Researcher: The target is autophagy-related protein 8 from Dictyostelium discoideum: MVHVSSFKNDHPLDKRREVAERIRSKYLDRIPVIVEKAPRSDAPDIDKKKYLVPADITVGKFVYEIRKHMTKVSAEKAIYLFVNNTIPPTAALISQIYERYKDEDGFLYITYSGENTFG

The starting binder is this nanobody: DVQLVESGGGLVQPGGSLRLSCAASGFTSSIVSNGWFRQAPGKEREFIGAIEIRWGIPFYAVSEWGRFTISRDNSKNTLYLQMNSLRPEDTAVYYCAADTGGSGSSRDGYRYWGQGTLVTVSS

Backbone model:
């Protein structure tokens, strides 16, 4: 089952592609990322979905940054990131994830959840 | 030419909030991106986030996830930064920046810069 991003529902493809191209040409060391909660997850909502992420940070650092902004989440609560329904390696760079998994519109779509479907 | 003037900085206690404003004047119709940066003493200037004007929706640096909100009133050519849950490490000069898409010298992709407004977070 493919989750359809609310961002994709709100903005037509040609508009998303135009903005992603401009962002990539302007911010050479950053990756345009859309972060959304997985459907039916009990994880807290985040109020910011659109990010320019340094290309040279790891997935692990990215997870750490996302957790910092979930102030109502217990330190013991696990938060998992998914790209193309797969949990990416924590040591991988965001730039590596981008090149492999970027959408046709030029954004990288990341889903977060409180549940781990891969162990 | 585009001129940018920041305002709203000051002294605030930890946990407090501030709203910064950046008024643009001059050839404002040429602005394609409008964003916020900050520079703490002895540190490099740091990107906070920006609005791509054509689209109108802000993007944020990963380090500013959730506490800061960027908005823009296009009719007033004014960019805003709402800062909540402020911490001492947020102490910095906050700069407004604008880009018109042309070639030429730029800093971090932005050609025009304001003078900055000082935010001090201290008890």
């Amino acid at each position: 089952m493919v989750h359809v991003s609310s961002f994709k529902n709100d903005h037509p493809l040609d508009k998303r592609r135009e903005v992603a191209e401009r962002i990539r040409s302007k911010y050479l060391d950053r990756i345009p990322v859309i972060v959304e909660k997985a459907p039916r997850s009990d994880a807290p909502d985040i109020d910011k979905k659109k990010y320019l992420v340094p290309a040279d940070i790891t997935v692990g650092k990215f997870v750490y940054e996302i957790r910092k902004h979930m102030t109502k989440v217990s330190a013991e609560k696990a938060i998992y990131l998914f790209v193309n329904n797969t949990i990416p390696p924590t040591a991988a760079l965001i730039s590596q994830i981008y090149e492999r998994y970027k959408d046709e519109d030029g954004f990288l779509y990341i889903t977060y959840s409180g549940e781990n479907t891969f162990g | 030419d585009v001129q940018l003037v920041e305002s709203g900085g000051g002294l605030v206690q930890p946990g407090g909030s501030l709203r910064l404003s950046c008024a643009a004047s001059g050839f404002t119709s040429s602005i394609v991106s409008n964003g916020w940066f900050r520079q703490a003493p002895g540190k490099e200037r740091e990107f906070i986030g920006a609005i791509e004007i054509r689209w109108g929706i802000p993007f944020y640096a990963v380090s500013e996830w959730g506490r800061f909100t960027i908005s823009r009133d296009n009719s007033k050519n004014t960019l805003y930064l709402q800062m909540n849950s402020l911490r001492p490490e947020d102490t910095a000069v906050y700069y407004c920046a604008a880009d018109t898409g042309g070639s030429g010298s730029s800093r971090d992709g932005y050609r025009y810069w304001g003078q900055g407004t000082l935010v001090t977070v201290s008890s």

Where do they meet?

Modeller: All structures and outcomes here are computed predictions, not measurements. Numbering is sequential along each chain, without an antibody scheme.

The binder's CDR2 residue Phe59 sits among target Val19, Ile23, Lys50, Leu52 and Phe107, while framework Tyr60 pairs its backbone with target Lys50 and Leu52. Binder Arg54, Glu52 and Asp99 form salt bridges with the target's helical Glu18, Arg22 and Lys26, respectively.

Researcher: Which binds more tightly, the R111E variant or the starting design?

Modeller: The variant, by prediction, so it becomes the incumbent. Neither side chain at this CDR3 position touches the target steadily. Added negative charge may suit the lysine-rich site, but direct contacts don't explain the gain.

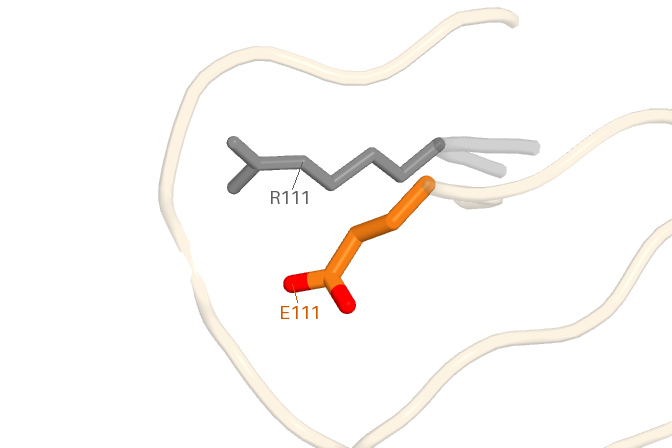
R111E, with no target residue near enough to draw; close-ups show old side chains gray, new ones orange and target residues blue. Each close-up shows one of several predicted models, with close polar atoms joined by dashes; only those that persist from model to model count as bonds in the text.

Researcher: Will E52W, W55E and G101D let the binder engage more strongly?

Modeller: No, predicted binding is about the same. In CDR2, Trp52 trades the bridge to target Arg22 for packing against Ile23, Tyr27 and Leu52. Binder Glu55 takes over that bridge, perhaps compensating, but approaches the target's like-charged Glu18. CDR3's Asp101 only grazes target Lys26.

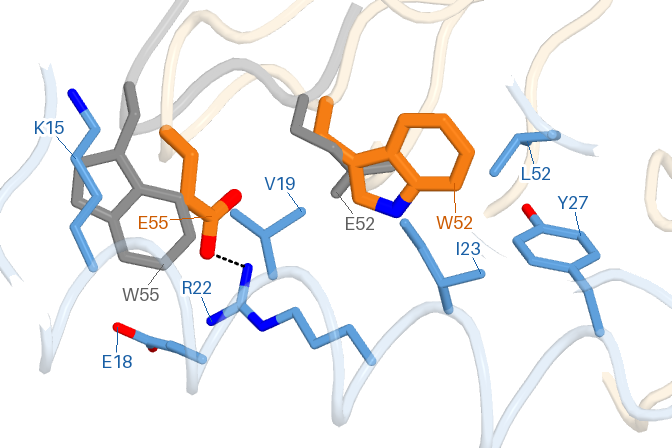
W55E and E52W with target Lys15, Glu18, Arg22, Ile23, Tyr27 and Leu52.

Researcher: Would A50Y with W55T make a stronger or weaker candidate?

Modeller: Slightly stronger in the prediction, and both swaps carry forward. CDR2's Ala50 hardly reaches target Tyr27, whereas tyrosine lies against Ile23, Tyr27 and Leu52. Covering that hydrophobic patch may outweigh losing the tryptophan's contacts with target Lys15, Glu18 and Val19.

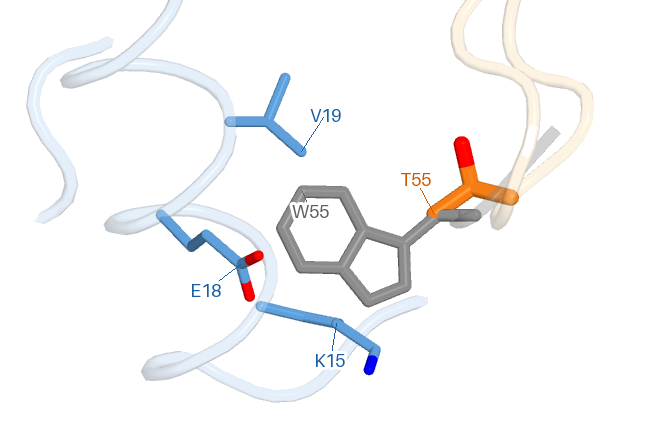
W55T with target Lys15, Glu18 and Val19.

Researcher: Tell me whether E52S with D99S leaves binding better or worse.

Modeller: Far worse, as modelled. The swaps remove the acids that pair with target Arg22 and Lys26. Losing both anchors could be responsible, but the binder can't be placed reliably, so its new contacts are unknown.

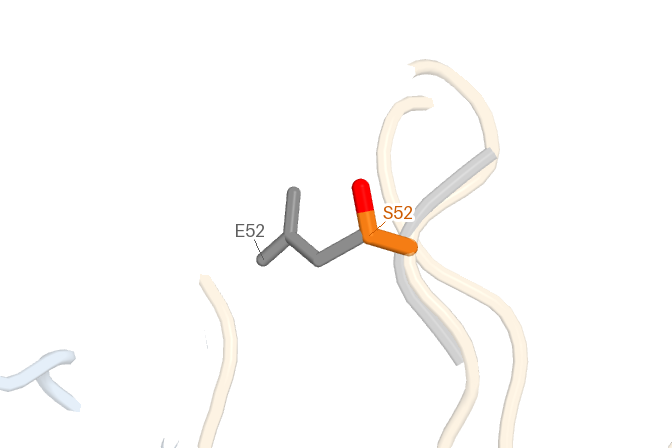
E52S, with the old binder laid onto the new pose and no target residue near enough to draw.

Researcher: Would you expect Y50A, E52N and P58I to destabilise the complex?

Modeller: No, predicted stability stays about level. Binder Ala50 gives up the hydrophobic patch, Asn52 loses the bridge to target Arg22, and Ile58, like proline, just brushes target Lys50. Binder Val32 gains packing against that arginine, though the contacts don't fully explain the tolerance.

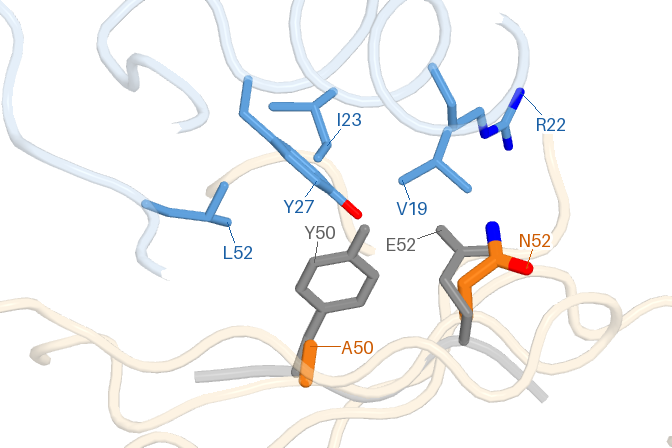
Y50A and E52N with target Val19, Arg22, Ile23, Tyr27 and Leu52.

Researcher: Your verdict on D99L with G102S: help, hindrance or neither?

Modeller: Neither, the prediction suggests. In CDR3, Leu99 loses the salt bridge but still rests against target Lys26, and position 102 remains without steady contact. Lysine's long hydrocarbon stem may make a nonpolar neighbour acceptable.

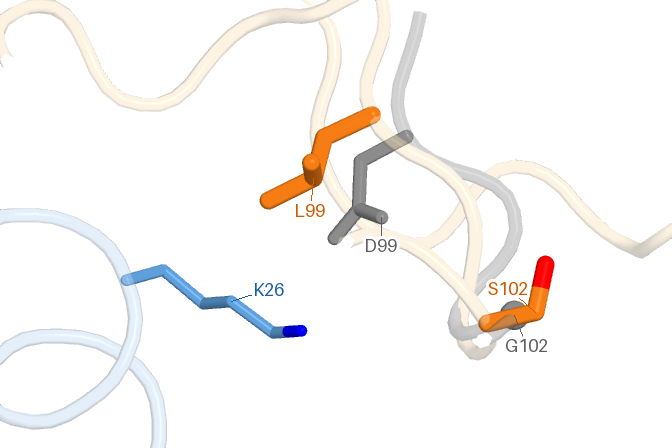
D99L and G102S with target Lys26.

Researcher: Compare D99E with the incumbent: which binds more tightly?

Modeller: Neither; they are predicted to be equivalent. The longer acid bridges to target Arg22 as well as Lys26, but binder Tyr50 loses target Ile23 and binder Phe47 loses target Arg30. Gains and losses may cancel.

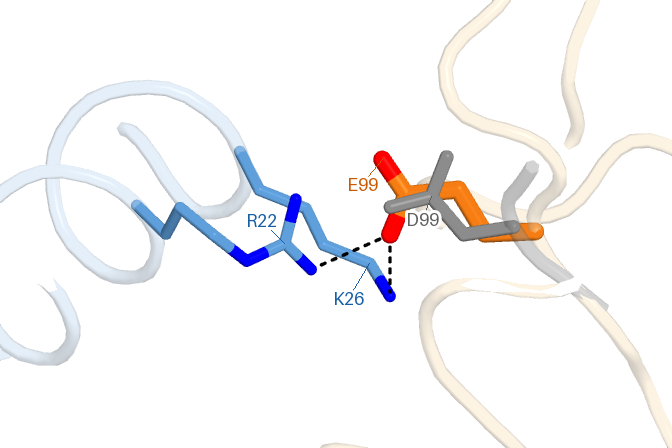
D99E with target Arg22 and Lys26.

Researcher: Will Y50A with E52S strengthen engagement?

Modeller: No, computed binding is far weaker, with no dependable pose. The binder loses its ring against the hydrophobic patch and its acid facing target Arg22. Yet the variant with Ala50, Asn52 and Ile58 tolerates both losses. Serine at 52, shared by both collapses, is therefore suspect, though never tested alone.

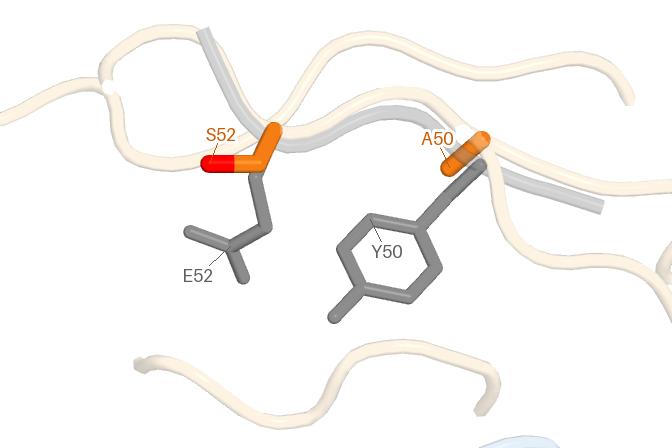
Y50A and E52S, with the old binder laid onto the new pose and no target residue within drawing range.

Researcher: Would F59W with G109E be a stronger or weaker candidate?

Modeller: Weaker, according to the prediction. Binder Trp59 occupies the phenylalanine's pocket, gaining target Tyr51 but losing Val19, while binder Tyr50 and Ile57 also shed contacts. The bigger ring may disturb the fit. CDR3's Glu109 skims target Lys26 as glycine does, but could share the blame.

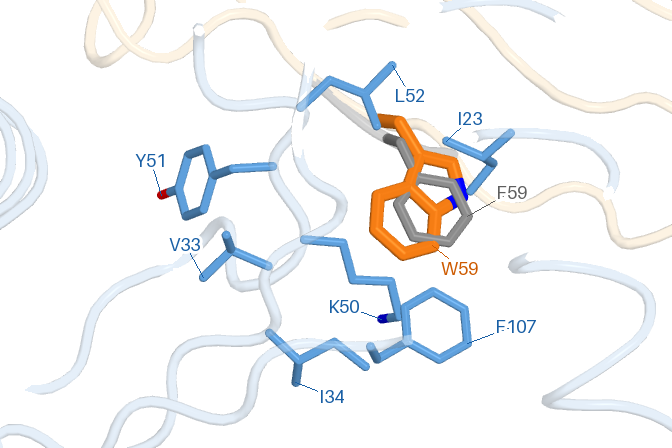
F59W with target Ile23, Lys50, Tyr51, Leu52 and Phe107.

Researcher: Do E52D, S103R and S105A leave binding better or worse?

Modeller: Far better, as predicted, making this the incumbent. Binder Asp52 keeps the bridge to target Arg22 with a shorter, less flexible side chain, and binder Arg54 now packs against that arginine despite their like charges. Neither CDR3 position makes steady contact before or after. A better-seated bridge is plausible, but the credit belongs to the swaps together.

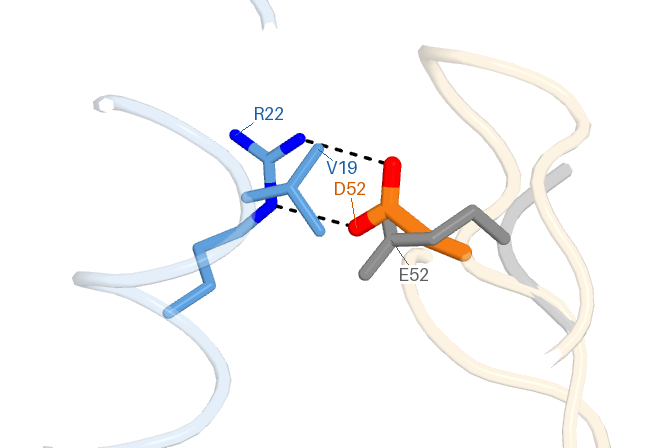
E52D with target Val19 and Arg22.

Researcher: Would you expect D52F, P58F and Y110I to destabilise the complex?

Modeller: Yes, severely, and the modelled pose changes. Binder Phe52 abandons target Arg22 for Glu65, while binder Phe58 moves from the edge of target Lys50 onto Tyr27, Arg30 and Leu52. CDR3's Ile110 loses the tyrosine's packing against target Lys26 and Tyr27, and its hydrogen bond to the latter. The lost polar contacts may help orient the binder.

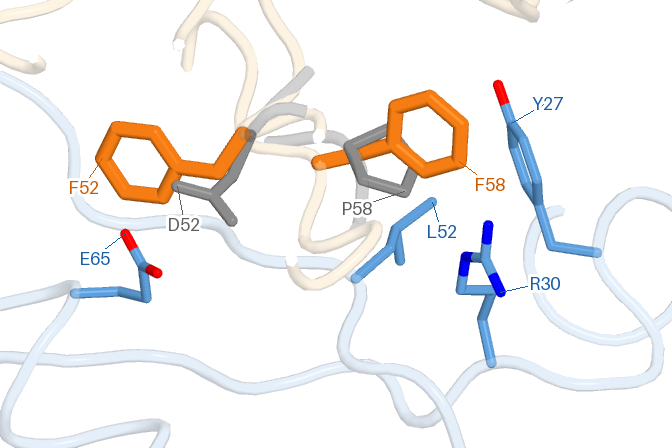
P58F and D52F with target Tyr27, Arg30, Leu52 and Glu65, the old binder laid onto the new pose.

Researcher: Are S33A, Y50A and P58F a help or a hindrance?

Modeller: Neither, by prediction. CDR1's Ala33 retreats from target Lys26, and binder Ala50 largely vacates the hydrophobic patch, where framework Phe47 picks up target Tyr27. Binder Phe58 only grazes target Lys50, suggesting that this swap needn't overturn the pose.

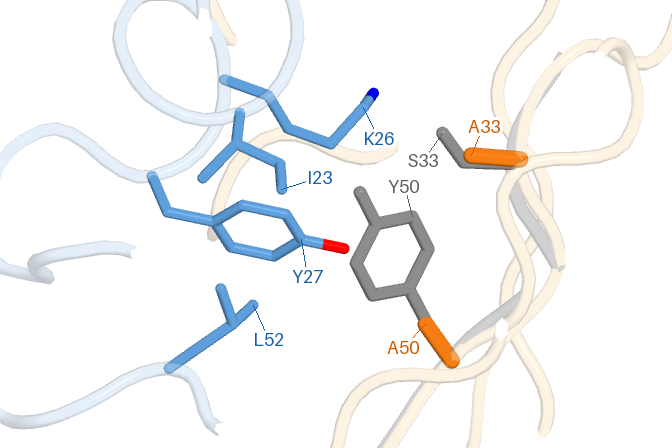
Y50A and S33A with target Ile23, Lys26, Tyr27 and Leu52.

Researcher: Which binds more tightly, T55V with I57S or the incumbent?

Modeller: They look equivalent as modelled. Binder Val55 keeps target Val19 and adds Phe7. Binder Ser57 exchanges isoleucine's packing against target Phe7, His11 and Lys50 for a hydrogen bond to that lysine. One CDR2 position may recover some of what the other surrenders.

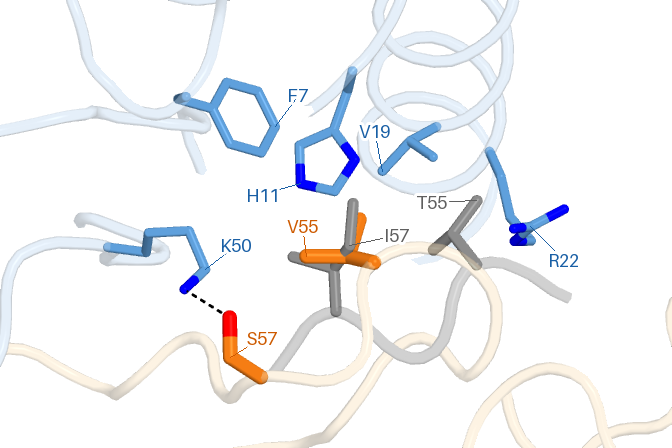
T55V and I57S with target Phe7, His11, Val19, Arg22 and Lys50.

Researcher: Will Y50A, R54K and P58F make the binder engage more strongly?

Modeller: No, expect about the same strength. Binder Lys54 preserves the bridge to target Glu18 but lies near the positive Lys15 and Arg22. Binder Ala50 loses the patch and Phe58 stays peripheral. New CDR3 backbone hydrogen bonds to target Lys26 may compensate.

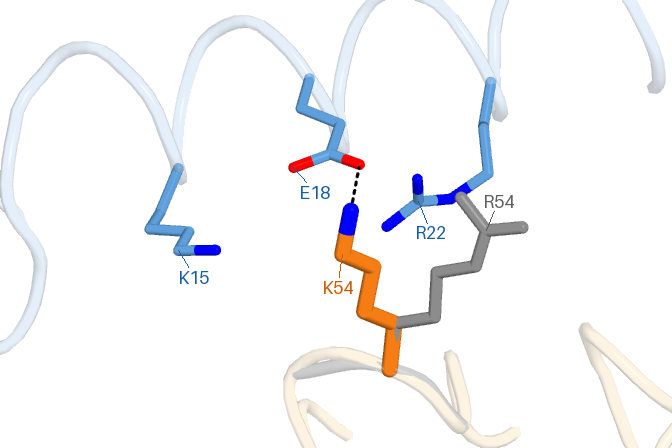
R54K with target Lys15, Glu18 and Arg22.

Researcher: Would S33Q, T55I and P58Q give a stronger or weaker candidate?

Modeller: Neither; computed binding is similar. Binder Gln33 rests against target Lys26 as serine does, Ile55 adds target Lys15 to its Val19 contact, and Gln58 scarcely meets target Lys50. These positions seem permissive.

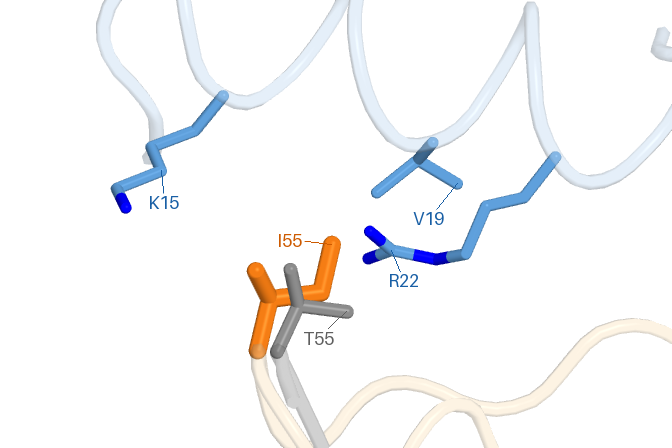
T55I with target Lys15, Val19 and Arg22.

Researcher: Tell me whether R54K, T55Y and T100V leave binding better or worse.

Modeller: Better, in the prediction, and the swaps are kept. Where threonine meets only target Val19, binder Tyr55 also covers Lys15 and Glu18, hydrogen-bonding to the latter. Binder Lys54 retains its bridge to target Glu18 and no longer crowds Arg22. CDR3 position 100 has no steady contact either way. Tyrosine's ring and hydroxyl plausibly suit this partly polar surface, though no variant isolates them.

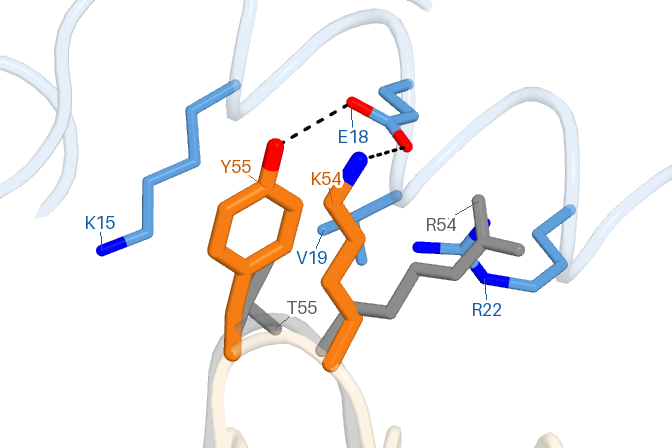
T55Y and R54K with target Lys15, Glu18, Val19 and Arg22.

Researcher: Which design comes out best overall?

Modeller: That last variant, predicted to bind far better than the start. It carries A50Y, E52D, R54K, W55Y, T100V, S103R, S105A and R111E: DVQLVESGGGLVQPGGSLRLSCAASGFTSSIVSNGWFRQAPGKEREFIGYIDIKYGIPFYAVSEWGRFTISRDNSKNTLYLQMNSLRPEDTAVYYCAADVGGRGASRDGYEYWGQGTLVTVSS

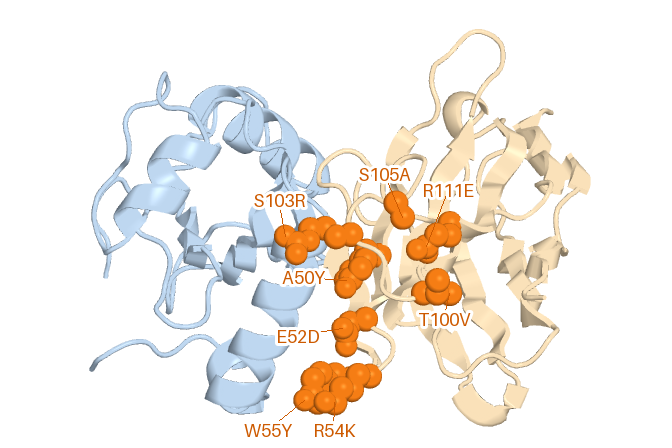
The final complex, target pale blue and binder pale orange, with side chains that differ from the start as orange spheres.

Researcher: What does this target want from a binder?

Modeller: The predictions favor a hydrophobic centre, with binder Phe59 in the pocket around target Ile23, Leu52 and Phe107, and binder Tyr60 pairing with the target's strand. Along the target's helix, they favor a short acid at binder 52 facing Arg22, a base at 54 facing Glu18, tyrosine at 55 across Lys15, Glu18 and Val19, and tyrosine at 110 against Lys26 and Tyr27.

Binder Tyr50 adds packing but appears replaceable, and position 99 accepts either acid or leucine against target Lys26. The predictions argue against serine at binder 52, enlarging Phe59 alongside G109E, and replacing Asp52 and Tyr110 together with nonpolar residues, though each warning comes from combined swaps.